# Mutating a nanobody against a Bacillus peptide ABC transporter substrate-binding protein

The target, a Bacillus peptide ABC transporter substrate-binding protein or possibly one domain of it: MEFLMTEKQKQFYWKKKRLVELKLQGLTHKQVREQLNEELREKGIKEVSLSYVKVYWHQFNKQQNG

The starting nanobody (VHH): ELQLVESGGGLVQAGGSLTVSCAASGFTFSISPMGWSRQAPGKERELVAMISRSGFTMYADTVEGRFTISRDNAKNTLYLQMNSLKPEDTAMYYCVAQVQAGSSPDAEDSTYWGQGTQVTVSG

This is the structural model for those sequences.
């Protein structure tokens, strides 16, 4: 999988991983957005909305295999 | 009555291996995302491993390839297998759980921490 990933796909994965890391550190959705967006701005990547954080965290929590 | 109790820490030589465990009670373990965080003296907490309810795992770059997180839903137990240990892995290791407050995207889950188990890597 990784040998097929573009730079945009790598950034997409990193963004989702970082979101999960921050949530499990105990940050609220708002705090996650603020911290993640600071890091995204440093990388020159488009910021995420609060809705993005809420939706992806919900999907991560409710994801079922199959 | 929620409890997270870590065990299995100890002194180990560099290059060695160790497994730490977290016994969980007082919440629905099988639907809770879990993780392992560590903190060395004078340093900030670092989340090193994460596992979703479905078994999807993510790792910090500092431990990827060396640590393996797993869960046993029948025993309500979370594990961290640590291989190729380095002195910089020396820390108190904490079990972390997100306990769901609701099912909607607007619900804020609560994060709970155990008491920690000390891992000391010499050499």
């Amino acid at each position: 999988m990784e040998f097929l990933m573009t730079e945009k796909q790598k950034q997409f994965y990193w963004k989702k991983k970082r979101l999960v890391e921050l949530k499990l550190q105990g940050l609220t959705h708002k705090q996650v957005r603020e911290q993640l967006n600071e890091e995204l701005r440093e990388k020159g990547i488009k910021e995420v909305s609060l809705s993005y954080v809420k939706v992806y965290w919900h999907q991560f929590n409710k994801q079922q295999n199959g | 009555e929620l409890q997270l109790v870590e065990s299995g820490g100890g002194l180990v030589q560099a290059g060695g291996s160790l497994t730490v465990s977290c016994a969980a009670s007082g919440f629905t373990f099988s639907i809770s995302p879990m993780g392992w965080s560590r903190q060395a003296p004078g340093k900030e907490r670092e989340l090193v491993a994460m596992i979703s309810r479905s078994g999807f795992t993510m790792y910090a770059d500092t431990v990827e390839g060396r640590f393996t997180i797993s869960r046993d839903n029948a025993k309500n137990t979370l594990y961290l297998q640590m291989n190729s240990l380095k002195p910089e892995d020396t820390a108190m290791y904490y079990c972390v759980a997100q306990v769901q407050a609701g099912s909607s995207p607007d619900a804020e889950d609560s994060t709970y921490w155990g008491q920690g188990t000390q891992v000391t890597v010499s050499g």

Residues are numbered sequentially along each chain, not by an antibody scheme. All structures and outcomes here are computed, so even the most plausible effect on binding remains a prediction.

The site is mostly helical and draws on two stretches of the target, K16 to H29 and K54 to N65. It combines nonpolar side chains (V20, L24, W57, F60) with lysines and other polar groups. At the start, binder L47, M50 and M58 cover the patch around target V20 and L24, while binder P33 and S52 rest against target F60. Binder D61 and E108 form salt bridges with target K17 and K23, respectively.

Each design mutates the running best, initially the starting nanobody, and a mutation is carried forward only if it improves the prediction.

## 1. S104→T

With S104→T in CDR3, predicted affinity holds steady. Serine has no stable contact with the target, and threonine only grazes target H58. The backbones of binder P105 and A107 gain hydrogen bonds to target H29, without evident benefit.

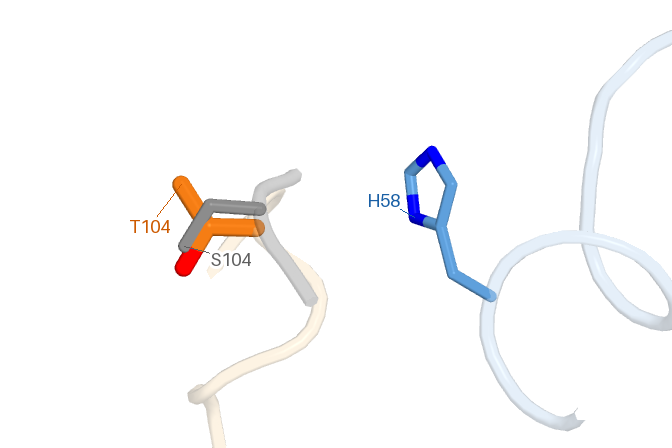
S104→T beside target H58, with the old side chain gray, the new one orange and target residues blue. In every panel, a dashed line is a polar contact in that particular model; a bond that most other predictions lack is treated as absent in the text.

## 2. R53→Y

R53→Y in CDR2 leaves predicted affinity about the same. Arginine lies against target N61. Tyrosine keeps that contact and also reaches target K62, adding packing and a hydrogen bond. An added bond may bring little because its partners must first shed water.

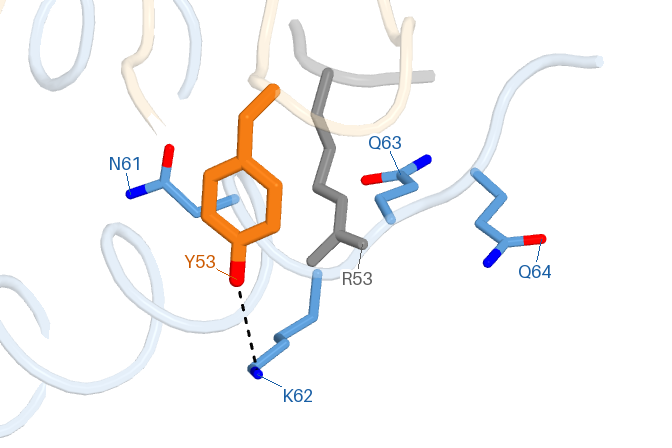
R53→Y with target N61, K62, Q63 and Q64.

## 3. D106→E

Predicted affinity is essentially unchanged by D106→E in CDR3. The mutation preserves the negative charge and adds a methylene group, but neither acid engages the target consistently at this stage.

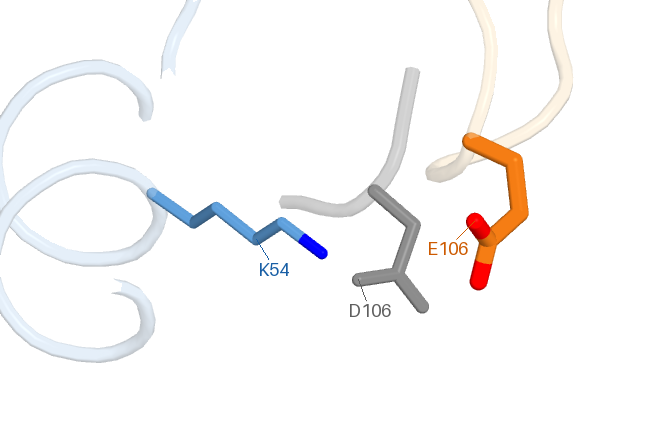
D106→E near target K54.

## 4. E108→Y

E108→Y in CDR3 makes no clear difference to predicted affinity. Glutamate forms a salt bridge with target K23 and both touches and hydrogen-bonds to target H29. Tyrosine trades these for packing against target T28, suggesting that the original contacts are replaceable.

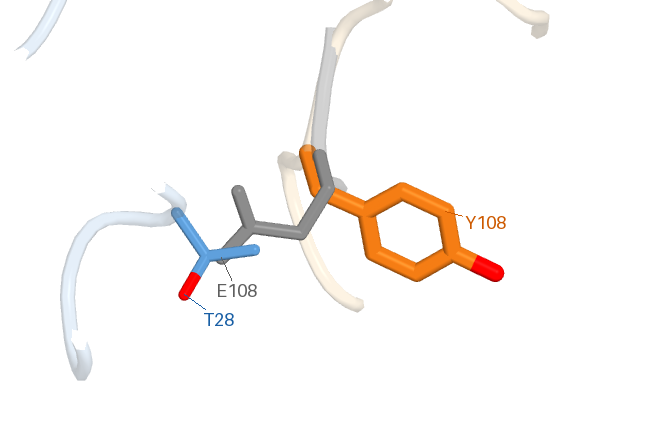
E108→Y with target T28, the old binder superimposed on the new pose.

## 5. S52→I

After S52→I in CDR2, predicted affinity stays level. Serine sits against target F60, a ring that could in principle suit a nonpolar neighbor. The modelled pose with isoleucine is too uncertain to show whether they meet.

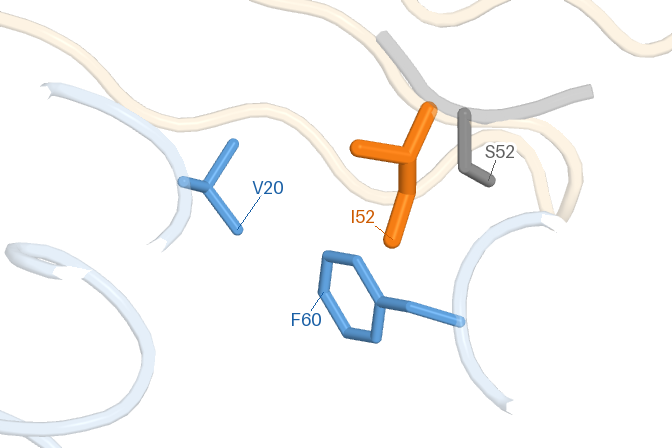
S52→I with target V20 and F60.

## 6. V96→Y

Predicted affinity falls with V96→Y in CDR3. Valine makes glancing contact with target L24. A bulky ring may be hard to fit at the base of the loop, but the mutant has no reliable pose to confirm this.

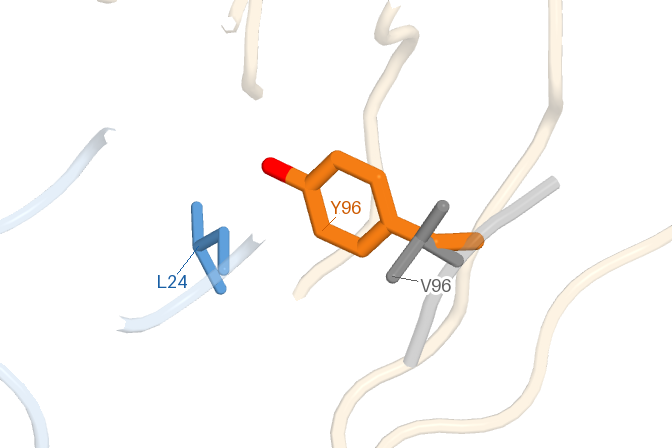
V96→Y beside target L24.

## 7. R53→H

R53→H in CDR2 has little effect on predicted affinity. Whether histidine preserves arginine's contact with target N61 is unresolved. Since tyrosine is also tolerated, the long, positively charged side chain appears dispensable.

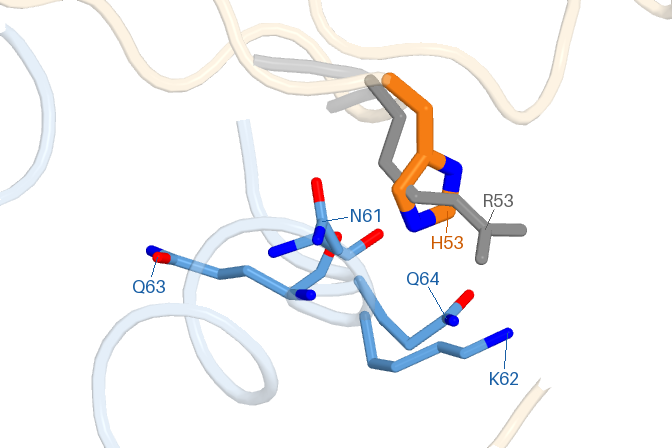
R53→H with target N61 through Q64.

## 8. Q98→M

Predicted affinity neither rises nor falls appreciably with Q98→M in CDR3. Glutamine hydrogen-bonds to the backbone of target K23 and leans on target W57. Methionine loses the bond but nestles against target K23, L24 and W57, apparently an even exchange.

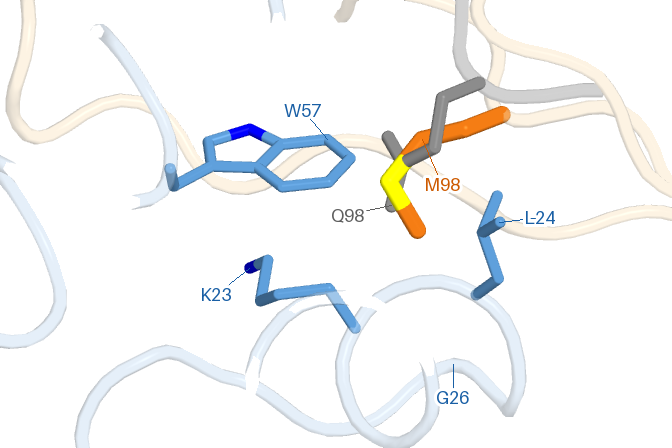
Q98→M among target K23, L24, G26 and W57.

## 9. S103→D

S103→D in CDR3 leaves predicted affinity much as it was. Serine has no lasting partner, whereas aspartate forms a salt bridge with target K62, and the backbone of binder A107 gains a hydrogen bond to target H29. The cost of desolvating the charges may offset their attraction.

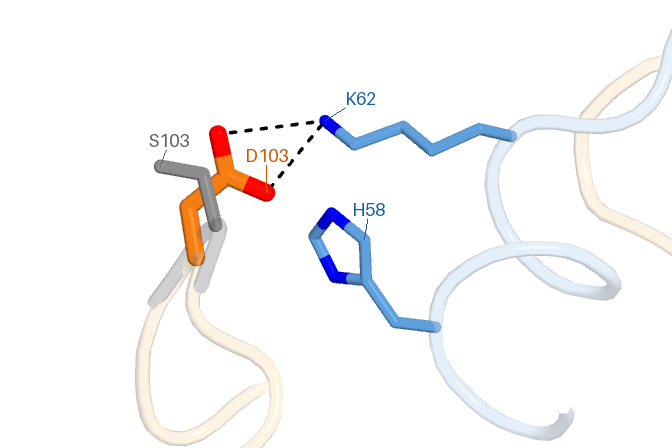
S103→D with target H58 and K62.

## 10. Y59→M

With Y59→M in CDR2, predicted affinity remains comparable. Tyrosine hydrogen-bonds to target K17 through its backbone, which methionine could also do, although the mutant's placement is uncertain. The starting nanobody is still the running best.

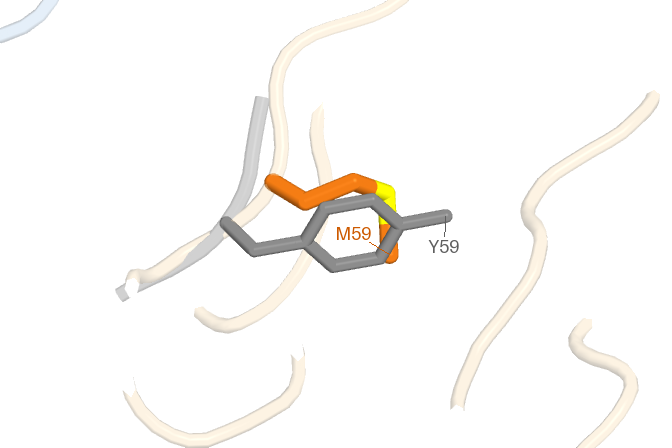
Y59→M, with no target residue close enough to draw.

## 11. Q98→N

Predicted affinity rises with Q98→N in CDR3, and this design becomes the running best. The shorter amide stays against target W57 but gives up the hydrogen bond to the backbone of target K23. Binder D109 takes over the salt bridge to K23 from binder E108 and gains a hydrogen bond to W57, while E108 stops packing against target H29.

Methionine also loses the backbone bond, but it neither recruits D109 nor improves the prediction. The benefit may therefore come from the way a shorter side chain lets the loop settle.

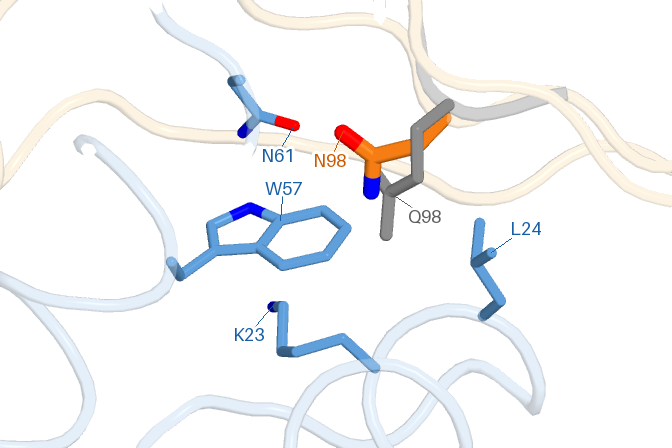
Q98→N among target K23, L24, W57 and N61.

## 12. I31→T

I31→T in CDR1 makes predicted affinity rise, and it joins N98 in the running best. Neither residue contacts the target steadily, and the gains appear in CDR2. Binder S52 hydrogen-bonds to the backbone of target Q63, while binder S54 and F56 meet target Q64 and Q63, respectively. The smaller, more polar threonine may act indirectly by letting the neighboring loop approach.

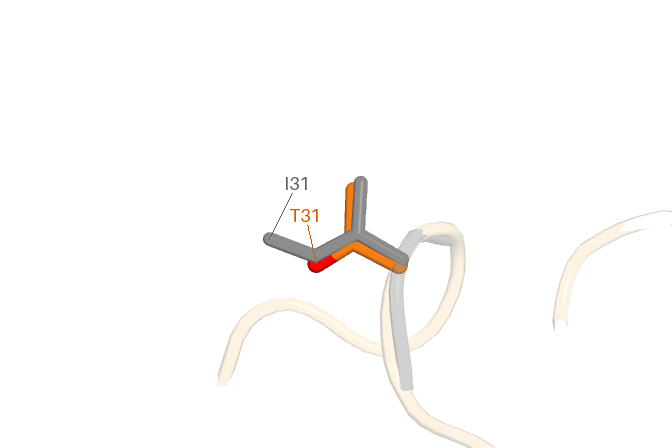
I31→T, with no target residue within drawing range.

## 13. S54→N

With S54→N in CDR2, predicted affinity rises sharply. Like serine, asparagine rests against target Q64, but it also hydrogen-bonds to the backbone of target K62. The backbones of binder T31 and R53 gain hydrogen bonds to target N61, including a main-chain pairing between R53 and N61.

The amide's extra reach plausibly secures CDR2 where these bonds reinforce one another. The running best now carries T31, N54 and N98.

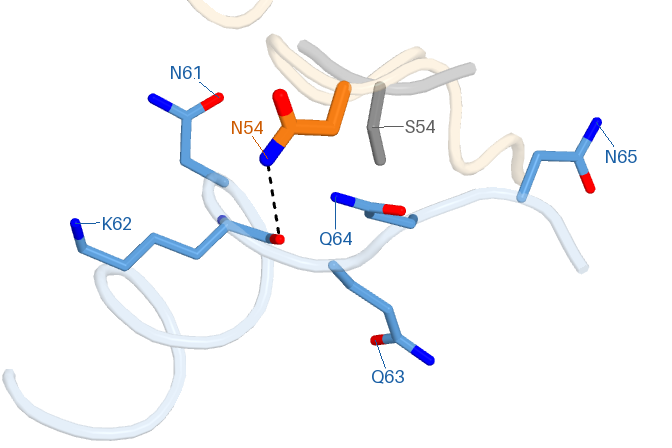
S54→N with target N61 through N65.

## 14. S104→N

Predicted affinity falls steeply with S104→N in CDR3. Serine brushes target H58, and asparagine makes no consistent contact. So small a difference in contacts does not explain so large a loss.

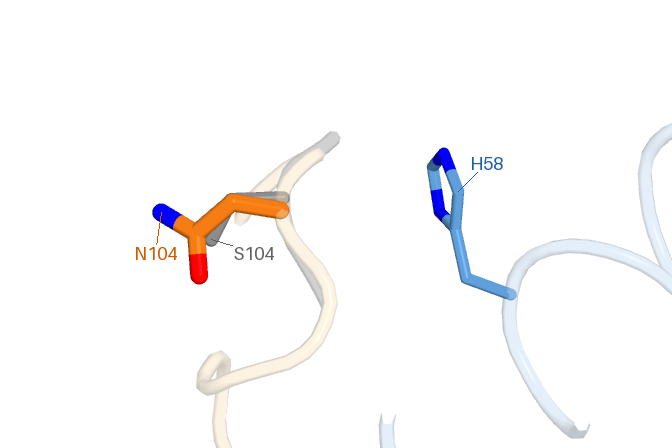
S104→N near target H58.

## 15. F56→I

F56→I in CDR2 brings a large fall in predicted affinity. Phenylalanine spans target F60, Q63 and Q64, whereas isoleucine reaches only F60. Binder S52 also loses its hydrogen bond to target Q63, and binder R53 its main-chain pairing with target N61. The broad, flat ring seems to support the surrounding polar network in a way that the branched side chain cannot.

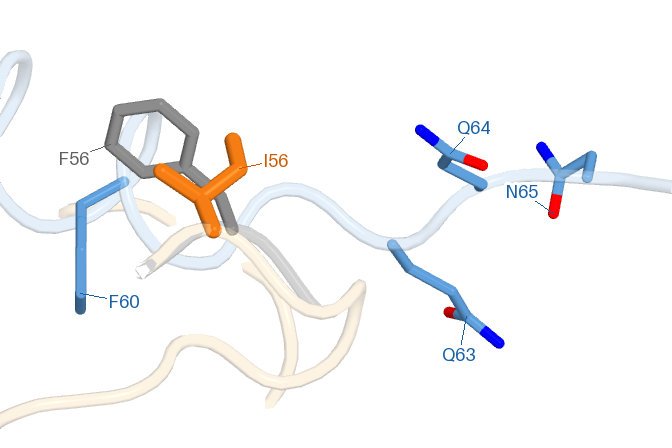
F56→I with target F60, Q63, Q64 and N65.

## 16. S52→R

After S52→R in CDR2, predicted affinity falls markedly. Serine now fits against target F60 and N61 and hydrogen-bonds to the backbone of target Q63. Arginine keeps the F60 contact and bonds to that residue's backbone instead. Target N61 loses its bond to binder T31 and its main-chain pairing with binder R53, and new contacts by binder M50, N98 and P105 do not compensate.

Arginine probably disrupts the network around N61. Isoleucine is tolerated here in design 5, but that design lacks the network.

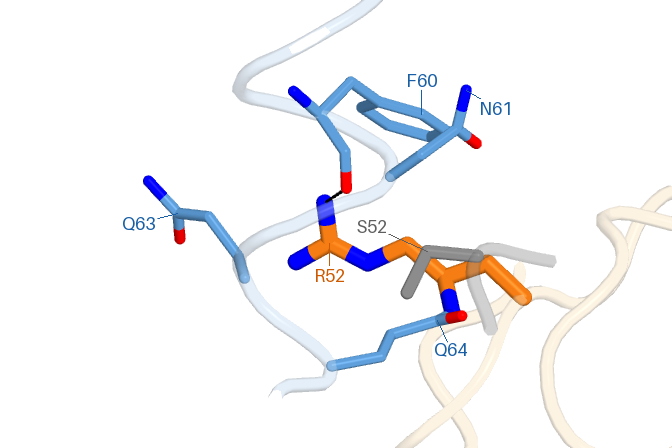
S52→R with target F60, N61, Q63 and Q64.

## 17. S104→Q

Predicted affinity falls with S104→Q in CDR3. Glutamine loses serine's faint contact with target H58. Binder P105 no longer packs against target K54, and the salt bridge from binder D106 to K54 gives way to simple packing.

Both amides do worse than serine, while threonine is neutral in the starting nanobody. A small hydroxyl side chain may thus suit the shape of this loop.

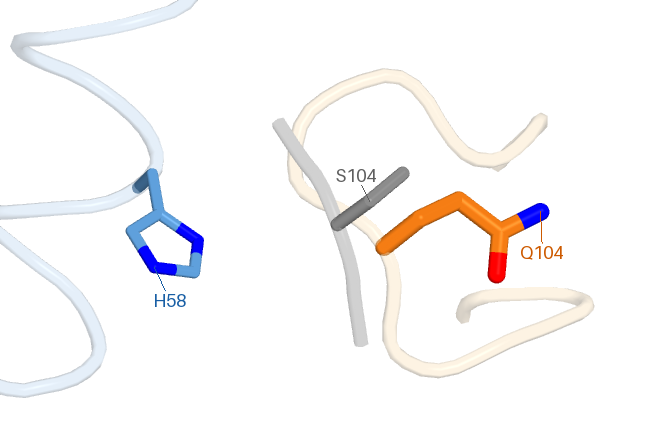
S104→Q near target H58.

## 18. G55→Y

G55→Y in CDR2 leaves predicted affinity about level, so glycine stays. Both residues only skim target Q63 and N65, although binder N54 gains packing against target K62. There seems to be room for a ring here, but little for it to grip.

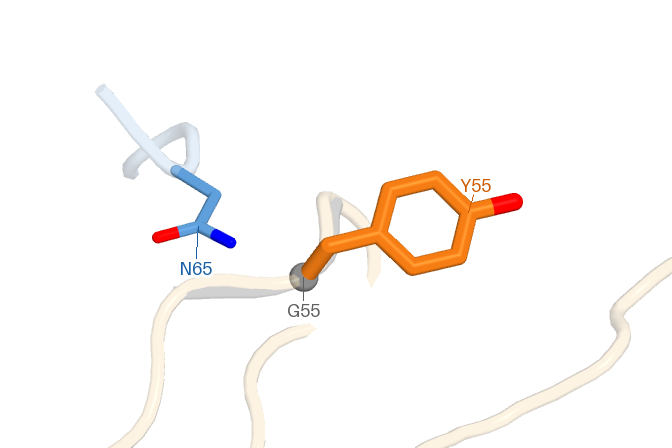
G55→Y beside target N65.

## What this target wants from a binder

The best design overall is design 13, which combines I31→T, S54→N and Q98→N. Its predicted affinity is far above that of the start, and its interface is modelled with confidence.

Its sequence: ELQLVESGGGLVQAGGSLTVSCAASGFTFSTSPMGWSRQAPGKERELVAMISRNGFTMYADTVEGRFTISRDNAKNTLYLQMNSLKPEDTAMYYCVANVQAGSSPDAEDSTYWGQGTQVTVSG

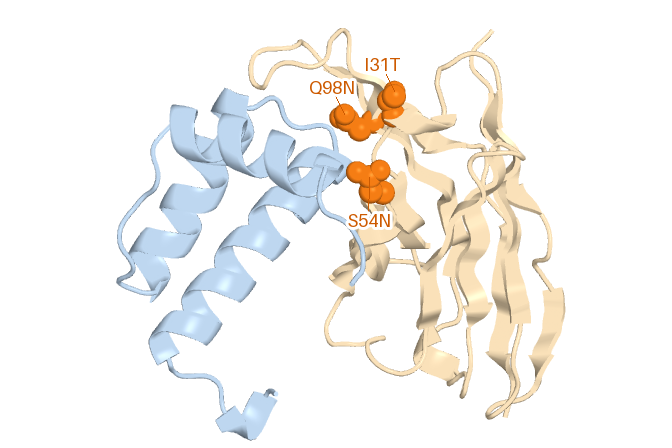
The final complex, with the target pale blue, the binder pale orange and side chains that differ from the start as orange spheres.

The predictions favor a CDR2 that lies closely along target F60 to Q64 and hydrogen-bonds to its backbone. On the binder, this means a small serine at 52, an asparagine at 54 and an aromatic ring at 56, helped by threonine at 31 in CDR1. In CDR3 they favor a short amide at 98 beside target W57, with serine retained at 104.

Nonpolar binder residues L47, M50, M58 and V96 cover the patch around target V20 and L24. The binder's acids D61, D106 and D109 pair with target K17, K54 and K23, respectively. Most of these positions are untested by mutation, so the case for keeping them rests mainly on modelled contacts.

The predictions argue against arginine at binder position 52, isoleucine at 56, tyrosine at 96 and amides at 104. They give little reward for an isolated new salt bridge or hydrogen bond, and favor modest substitutions that help neighboring residues engage the target together.